# A nanobody against a Synergistaceae heme-binding protein

Target, a heme-binding protein from a Synergistaceae bacterium (possibly a single domain of it): MALNLKKAESILKKAVLKSEELNLNVAIAIFDSENDLVLFQKMDNTPDLCVKLSQAKALTALKLMNDTDKFSYLVTKNTGILSGIRYEGSISLIGGGKIILENGLAVGALGISGGTEEQDVEVAAFAISDCV

Starting nanobody: EVQLVESGGGLVQPGGSLRLSCVGSGRGFDLSPTGWYRQAPGQEPEFLARIFVGGSTVYADSVKGRFTISRDLAKSTVYLQMDYLKPEDTAVYYCNAPGFLGLPSAWGQGTQVTVSS

Co-folded model of the target and the binder:
């Protein structure tokens, strides 16, 4: 299965809607399972550092096959995991990266940056709520 | 590397419950977003549920509300609690640990669940 642009646009629209509901300006990055950027959007007034951070969150979620907020706790408890990820650049364990599923399979990942960690996670979770 | 063993299958009457266990061993299992699938004879495998590190879960619509996935990290075990079982739930149930940091995906050998009419 592959993540196509139409599905990515649907996810992005939901991310924008939730961000607006929370009065947030975010960067939204969507990658496919081949680690290729499919869609990116920076809302007006989003801090510039969020551009790269949203992309790093998405790529980190793919590399680790997990949501980024939950993984940071386990890294502090398991140094073997650090050895497994240290050879890659653009690693972010801050919450807001989530795997996009289709029929239980990872087809891509989403990264959100612009609010607090908890807000970024909430936006990401809403954006992919229909993806299983 | 990762090895998975399912248990807990068996024969149960309609309306009954079963809890399946997936015991994992090997580097990285505790971090794998382990999931459950099932396959009835002559049918394609069906995704049921997946649990991610940190405890978030996803379910297929066909089992939402009846099945619950959970994880006990201390025992390296992922469970599937199946309630209100129907004859249509009869299948071989498999757990799956997707690939992680270059580690290949792993599947268990399966456990038979039979819901007798």
């Amino acid at each position: 299965m592959a993540l196509n642009l139409k599905k990515a646009e649907s996810i992005l629209k939901k991310a924008v809607l939730k961000s607006e509901e929370l009065n947030l300006n975010v960067a939204i990055a969507i990658f496919d399972s081949e680690n290729d950027l499919v869609l990116f959007q920076k809302m007006d007034n989003t801090p510039d550092l969020c551009v790269k951070l949203s992309q790093a969150k998405a790529l980190t979620a793919l590399k680790l096959m997990n949501d980024t907020d939950k993984f940071s706790y386990l890294v502090t408890k398991n140094t073997g995991i650090l050895s497994g990820i240290r050879y890659e650049g653009s690693i972010s364990l801050i919450g807001g990266g989530k795997i996009i599923l289709e029929n239980g399979l990872a087809v891509g990942a989403l990264g959100i940056s612009g609010g607090t960690e908890e807000q970024d996670v909430e936006v990401a979770a809403f954006a992919i709520s229909d993806c299983v | 590397e990762v090895q998975l063993v399912e248990s807990g299958g068996g024969l149960v009457q309609p309306g009954g419950s079963l809890r399946l266990s997936c015991v994992g061993s090997g580097r990285g299992f505790d971090l794998s977003p382990t999931g459950w699938y099932r396959q009835a004879p002559g049918q394609e495998p069906e995704f049921l549920a997946r649990i991610f590190v940190g405890g978030s879960t996803v379910y297929a619509d066909s089992v939402k509300g009846r099945f619950t996935i959970s994880r006990d990290l201390a025992k390296s075990t992922v469970y599937l609690q199946m309630d209100y079982l129907k004859p249509e739930d009869t299948a071989v149930y498999y757990c799956n640990a997707p690939g992680f940091l270059g580690l290949p995906s792993a599947w268990g050998q399966g456990t038979q669940v039979t819901v007798s009419s």

The site combined helical target residues (Lys63, Leu64, Lys70, Phe71, Leu74, Ile81) with strand residues (Ile99, Leu101, Leu105, Ala106) and neighbouring loops, including Met65, Asn66 and Gly104. The nanobody met it with all three CDR loops and with framework residues Tyr37 and Phe47.

All structures and binding outcomes here were computed, not measured. Numbering is sequential along each chain and follows no antibody scheme. Replacements were always in the nanobody, and each candidate was built from and compared with the reference, the best design up to that point.

## G28N, L31Y and P98L

These replacements gave a far better predicted binder, which became the reference. In CDR1, Tyr31 kept leucine's backbone hydrogen bond to target Asn66 and its contact with Leu74 and Ile81. It lost Phe71 but added a hydrogen bond to Asn78, plausibly because tyrosine offers both a nonpolar ring and a hydroxyl. CDR3 Leu98 lay against target Met65, as proline had, while Asn28, like glycine, made no lasting contact. Nanobody Tyr37 also gained target Asn103 and Leu105. No single replacement could be credited.

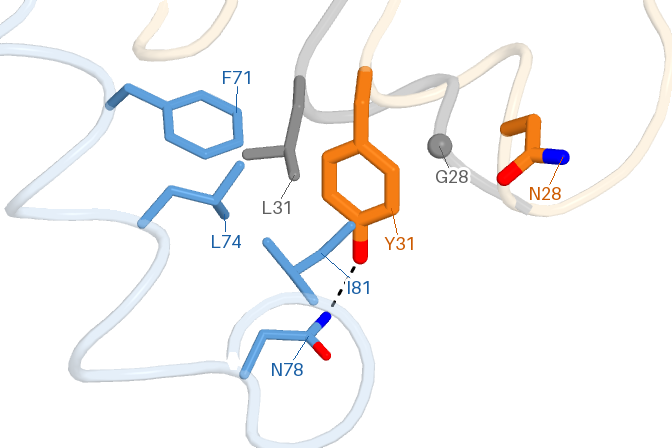
L31Y and G28N near target Phe71, Leu74, Asn78 and Ile81, with old side chains gray, new ones orange and target residues blue. Each close-up shows one of several predicted models, with close polar atoms joined by dashes; only those that persist from model to model count as bonds in the text.

## F52A, N96I and L101E

The candidate was a far poorer predicted binder and could not be placed reliably on the target. In the reference, CDR2 Phe52 rested on target Leu101, and CDR3 Asn96 grazed target Leu105. The nanobody's own Leu101 lay against target Leu64 and shared a backbone hydrogen bond with Lys63. Removing an aromatic ring and putting a charge beside Leu64 may both have cost nonpolar contact.

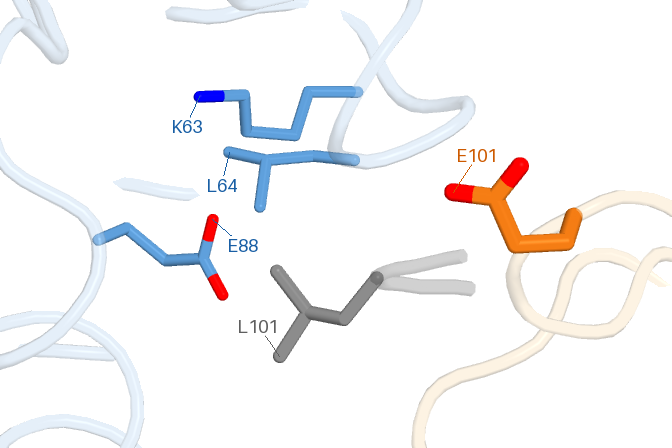
L101E laid onto the reference pose, near target Lys63, Leu64 and Glu88.

## P33Y and F100Y

Introducing these tyrosines produced a far poorer predicted binder, with no dependable binding mode. CDR1 Pro33 had sat against target Met65 and Asn66, where a large ring might not fit. CDR3 Phe100 had touched target Leu64, Phe71 and Ile81, nonpolar neighbours with little to offer a hydroxyl.

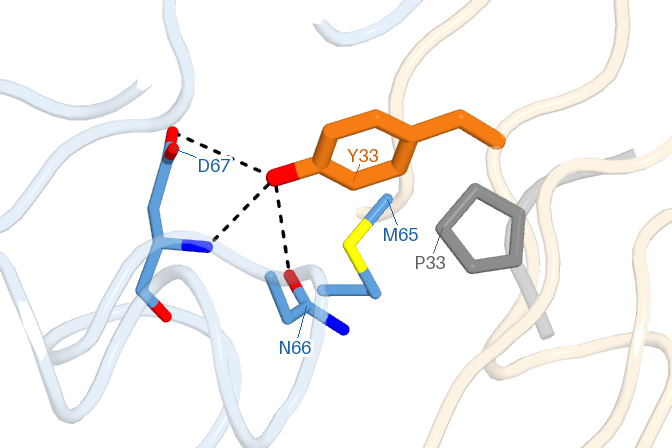
P33Y beside target Met65, Asn66 and Asp67.

## R27N, P33V and G99F

A poorer predicted binder resulted. Val33 retained target Met65 but lost proline's contact with Asn66, and nanobody Tyr31 lost its backbone hydrogen bond to that same residue. CDR3 Phe99 only brushed target Met65, as glycine had, and CDR1 position 27 made no stable contact in either form. A looser hold on Asn66 may have contributed.

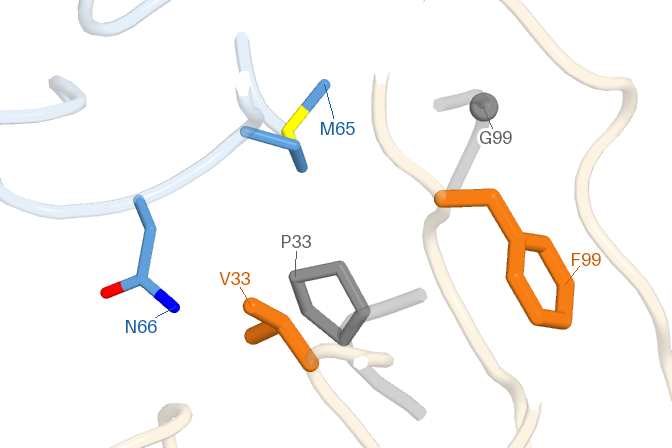
P33V and G99F with target Met65 and Asn66.

## P33H and L98W

This candidate was a poorer predicted binder, despite new contacts. His33 hydrogen-bonded to target Asn66 and the Met65 backbone. Trp98 reached beyond target Met65 to Leu101 and Ala106 and bonded to the Gly104 backbone. However, nanobody Tyr31 lost its hydrogen bonds to target Asn66 and Asn78, and Tyr37 left target Leu105. The larger side chains seemed to gain their contacts at the expense of existing ones.

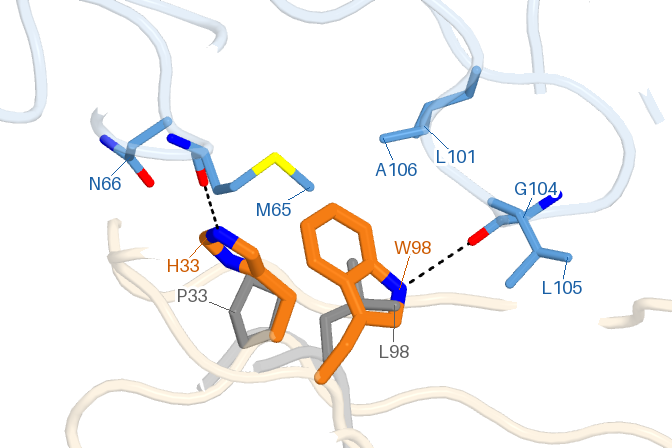
L98W and P33H near target Met65, Asn66, Leu101 and Gly104, with the old binder laid onto the new pose.

## P33Y and R50H

The pair yielded a far poorer predicted binder whose position on the target was uncertain. CDR2 Arg50 had hydrogen-bonded to the backbone of target Gly104, which the shorter histidine might not reach. Tyrosine again replaced the compact proline beside target Met65 and Asn66, strengthening the suspicion of crowding there.

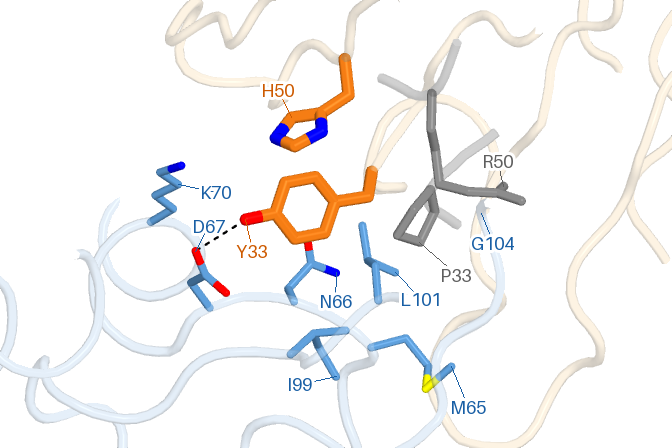
P33Y and R50H near target Met65, Asn66, Leu101 and Gly104.

## F100M and S105N

With these CDR3 replacements the nanobody was a better predicted binder, and both were carried into the new reference. Met100 stayed against target Leu64, though this model lacked phenylalanine's contacts with Phe71 and Ile81. Asn105 lightly touched target Leu105, whereas serine had made no persistent contact. A flexible nonpolar chain may have settled more easily than a ring, but the contacts did not explain the gain.

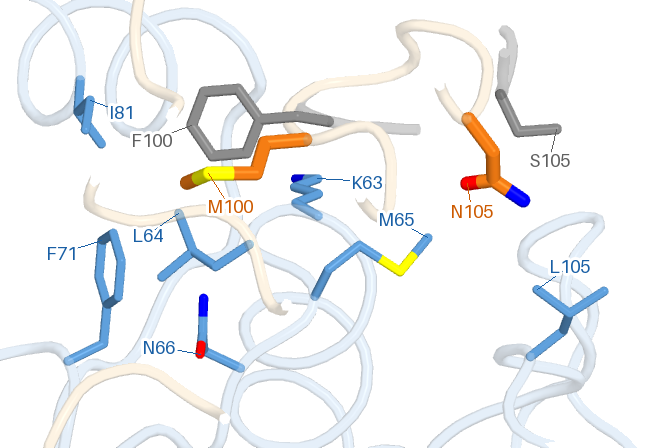
F100M and S105N with target Leu64, Phe71, Ile81 and Leu105.

## F52S and N105Q

The result was a far poorer predicted binder, in a shifted pose. Phe52 had lain against target Ile99 in the current reference, whereas Ser52 met Lys70. Gln105 rested on target Leu105 and bonded to the backbones of Gly104 and Ala106. Meanwhile, nanobody Tyr31, Pro33 and Tyr37 lost contacts with target Asn78, Met65 and Asn103, respectively. The new hydrogen bonds apparently could not compensate for the lost ring and altered seating.

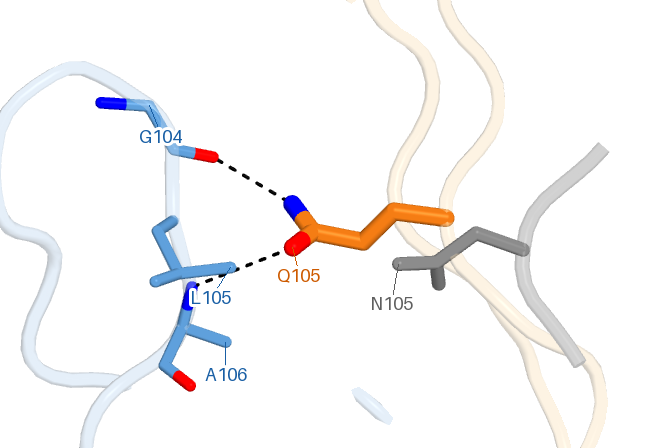
N105Q beside target Gly104, Leu105 and Ala106.

## F52W and N96L

These larger or less polar side chains made a far poorer predicted binder. Trp52 touched target Leu101 in place of Ile99, and Leu96 only skimmed target Gly104 and Leu105, adding little over asparagine. Nanobody Pro33 lost target Met65, Phe47 lost Val132, and Val53 lost a backbone hydrogen bond to Asn66. The bigger ring may have disturbed its neighbours, although Leu96 could equally have been responsible.

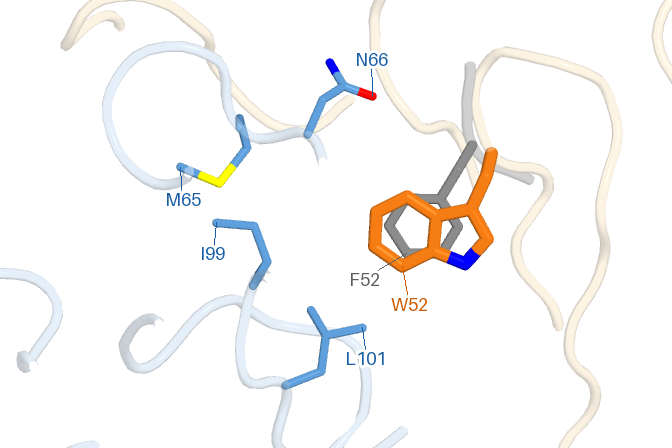
F52W with target Met65, Asn66, Ile99 and Leu101.

## N96L and G99D

This too was a far poorer predicted binder, and no trustworthy complex emerged. Asn96 and Gly99 had only grazed target Leu105 and Met65, so lost contacts explained little. Both may instead have supported the shape of CDR3, since asparagine can hydrogen-bond within a loop and glycine permits unusual backbone angles.

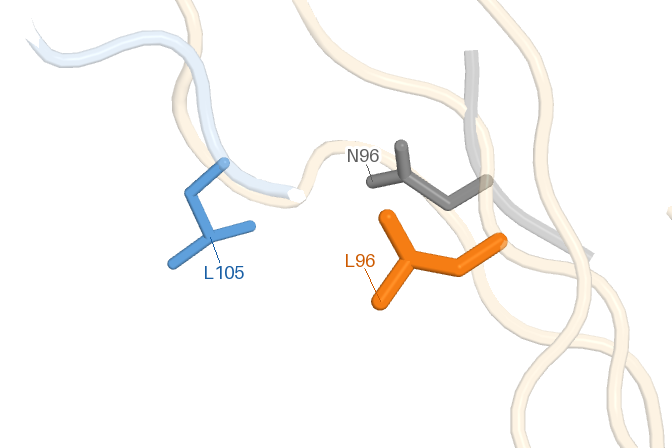
N96L next to target Leu105.

## Y59E and L98K

Adding these charges left a far poorer predicted binder without a well-defined pose. CDR2 Tyr59 had been in only slight contact with target Val132, but Leu98 had rested on target Met65. Lysine there would probably have had to bury its charge in largely nonpolar surroundings.

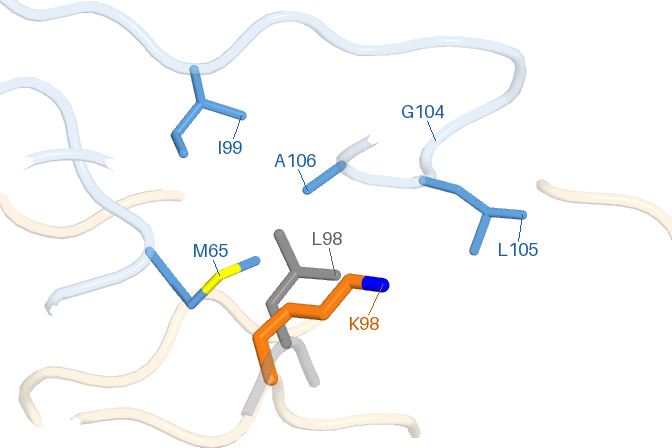
L98K near target Met65, Ile99, Leu105 and Ala106.

## G54D and V58I

These CDR2 replacements made a better predicted binder, which took over as the reference. Gly54 had no regular partner, whereas Asp54 lay against target Lys70, as did nanobody Val53. Ile58, like valine, only brushed target Leu101. The gain came despite the loss of Phe52's contact with target Ile99 and Val53's backbone hydrogen bond to target Asn66. Charge attraction to Lys70 was a plausible contributor, though no salt bridge was identified and Asp54 was not tried alone.

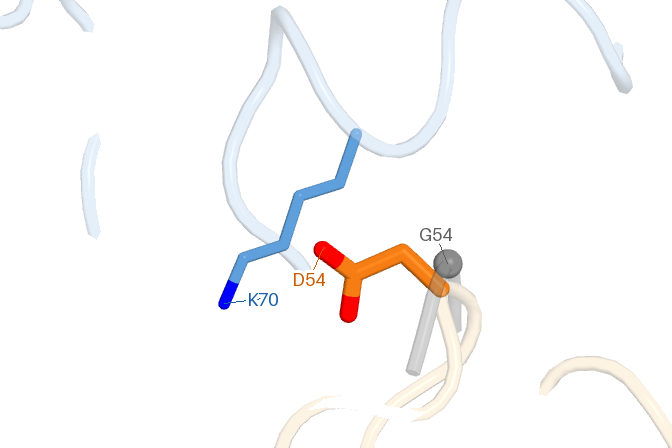
G54D beside target Lys70.

## R50L and G99P

The candidate proved a far poorer predicted binder, with no credible placement. Leucine could not supply arginine's side-chain hydrogen bond to the target Gly104 backbone. Proline at position 99, where glycine had skimmed target Met65, may also have constrained CDR3 unfavourably.

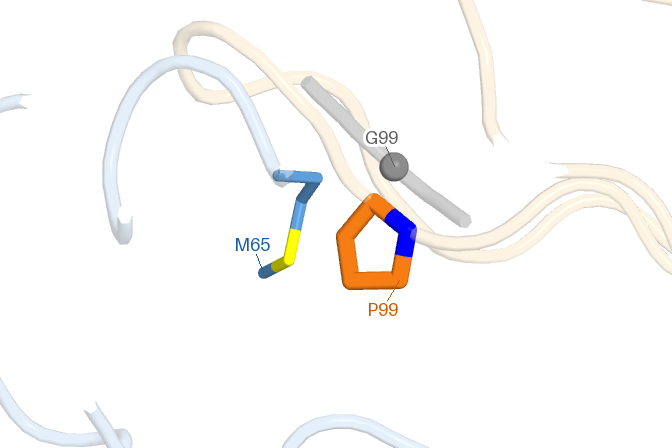
G99P laid onto the reference pose, near target Met65.

## R50T and L98I

A far poorer predicted binder came from this pair. Thr50 made only faint contact with target Gly104, without arginine's hydrogen bond. Ile98 kept target Met65 but lost Leu105, which leucine also touched in the current reference. Nanobody Pro33 lost target Met65, and Val53 lost Asn66 and Phe71. Reach at position 50 and branching at position 98 may both have mattered.

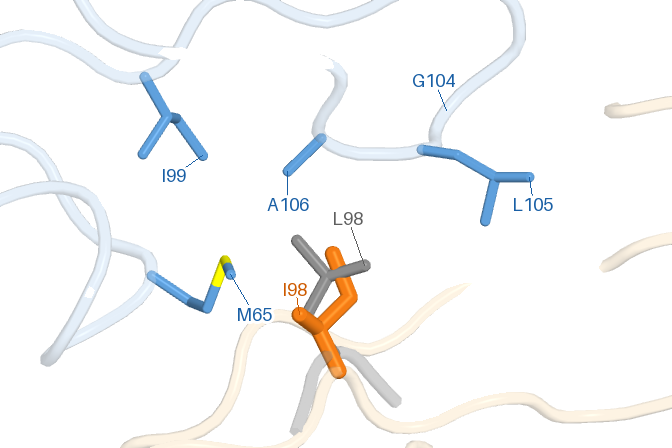
L98I with target Met65, Ile99, Leu105 and Ala106.

## F52Y and L101N

The nanobody became a far poorer predicted binder, and its pose moved. Tyr52 met target Lys70, whereas phenylalanine had rested on target Leu101. Nanobody Asn101 merely grazed target Lys63, without the earlier backbone hydrogen bond. In CDR1, Asn28 lost a contact it had acquired with target Ile81, and Tyr31 lost Phe71 and Asn78. Added polarity at either replaced position may have unsettled the fit.

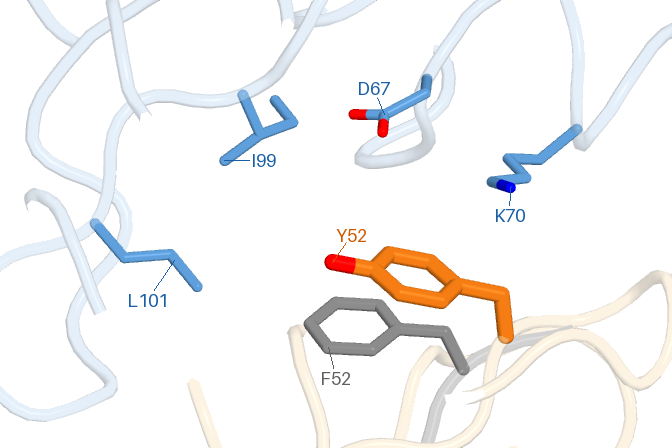
F52Y near target Asp67, Lys70, Ile99 and Leu101.

## N28H and P33N

This candidate was about as good a predicted binder as the reference, which was retained. His28 gave up the contact with target Ile81. Asn33 exchanged proline's packing for hydrogen bonds to target Asn66 and the Met65 backbone, while nanobody Tyr31 lost target Asn78 and Val53 lost Phe71. Gains and losses may have balanced. His33 had made the same bonds in a poorer candidate, so those bonds alone did not ensure a good outcome.

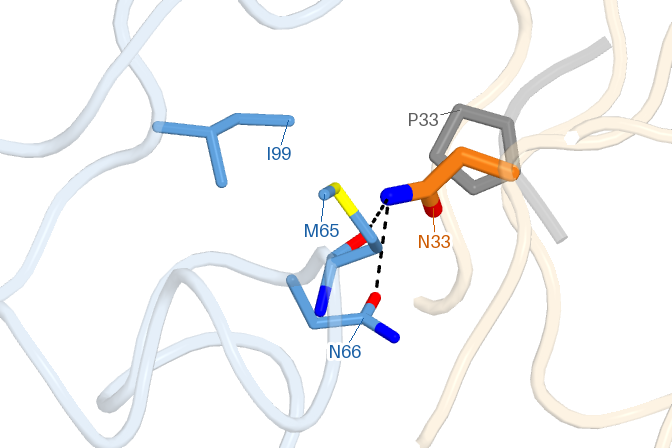
P33N with target Met65, Asn66 and Ile99.

## What the target favours in a binder

The best design carried G28N, L31Y, G54D, V58I, P98L, F100M and S105N. It was a far better predicted binder than the start, with a confidently modelled interface.

Its sequence: EVQLVESGGGLVQPGGSLRLSCVGSGRNFDYSPTGWYRQAPGQEPEFLARIFVDGSTIYADSVKGRFTISRDLAKSTVYLQMDYLKPEDTAVYYCNALGMLGLPNAWGQGTQVTVSS

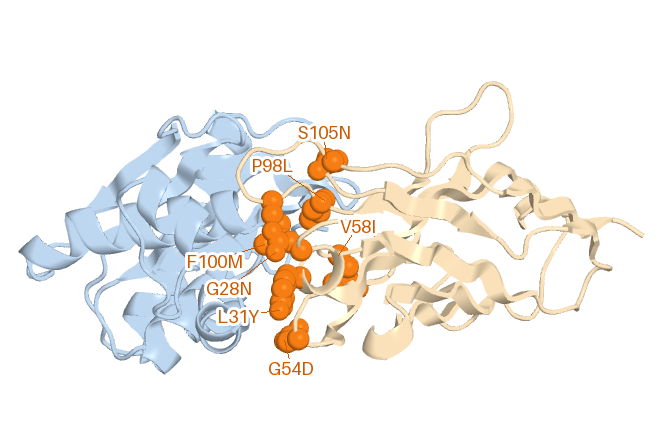
The final complex, with the target pale blue, the nanobody pale orange and side chains that differ from the start as orange spheres.

Because replacements always came in groups, preferences at single positions remained inferences. The predictions favoured nonpolar coverage of the target's hydrophobic residues. Nanobody Tyr31 covered target Phe71, Leu74 and Ile81 and reached Asn78, with Val53 sharing the same helix. Phe52 met target Leu101, Leu98 spanned Met65 and Leu105, and Met100 lay against Leu64 and Phe71.

The favoured polar contacts largely involved backbone atoms. The long donor Arg50 bonded to target Gly104, Tyr37 to Asn103 and Gly104, Tyr31 to Asn66, and nanobody Leu101 to Lys63. Near target Lys70, the predictions favoured acidic Asp54 alongside the hydrogen-bonding Ser56. Position 33 appeared to suit a compact residue that kept contact with both target Met65 and Asn66, either proline or asparagine.

The predictions argued against aromatic bulk at nanobody position 33, shorter residues at 50, hydrophobic ones at 96 and polar ones at 101. Every candidate that replaced Phe52, Leu98 or Gly99 was also a poorer predicted binder. New contacts were generally not favoured when they came with losses across the established interface.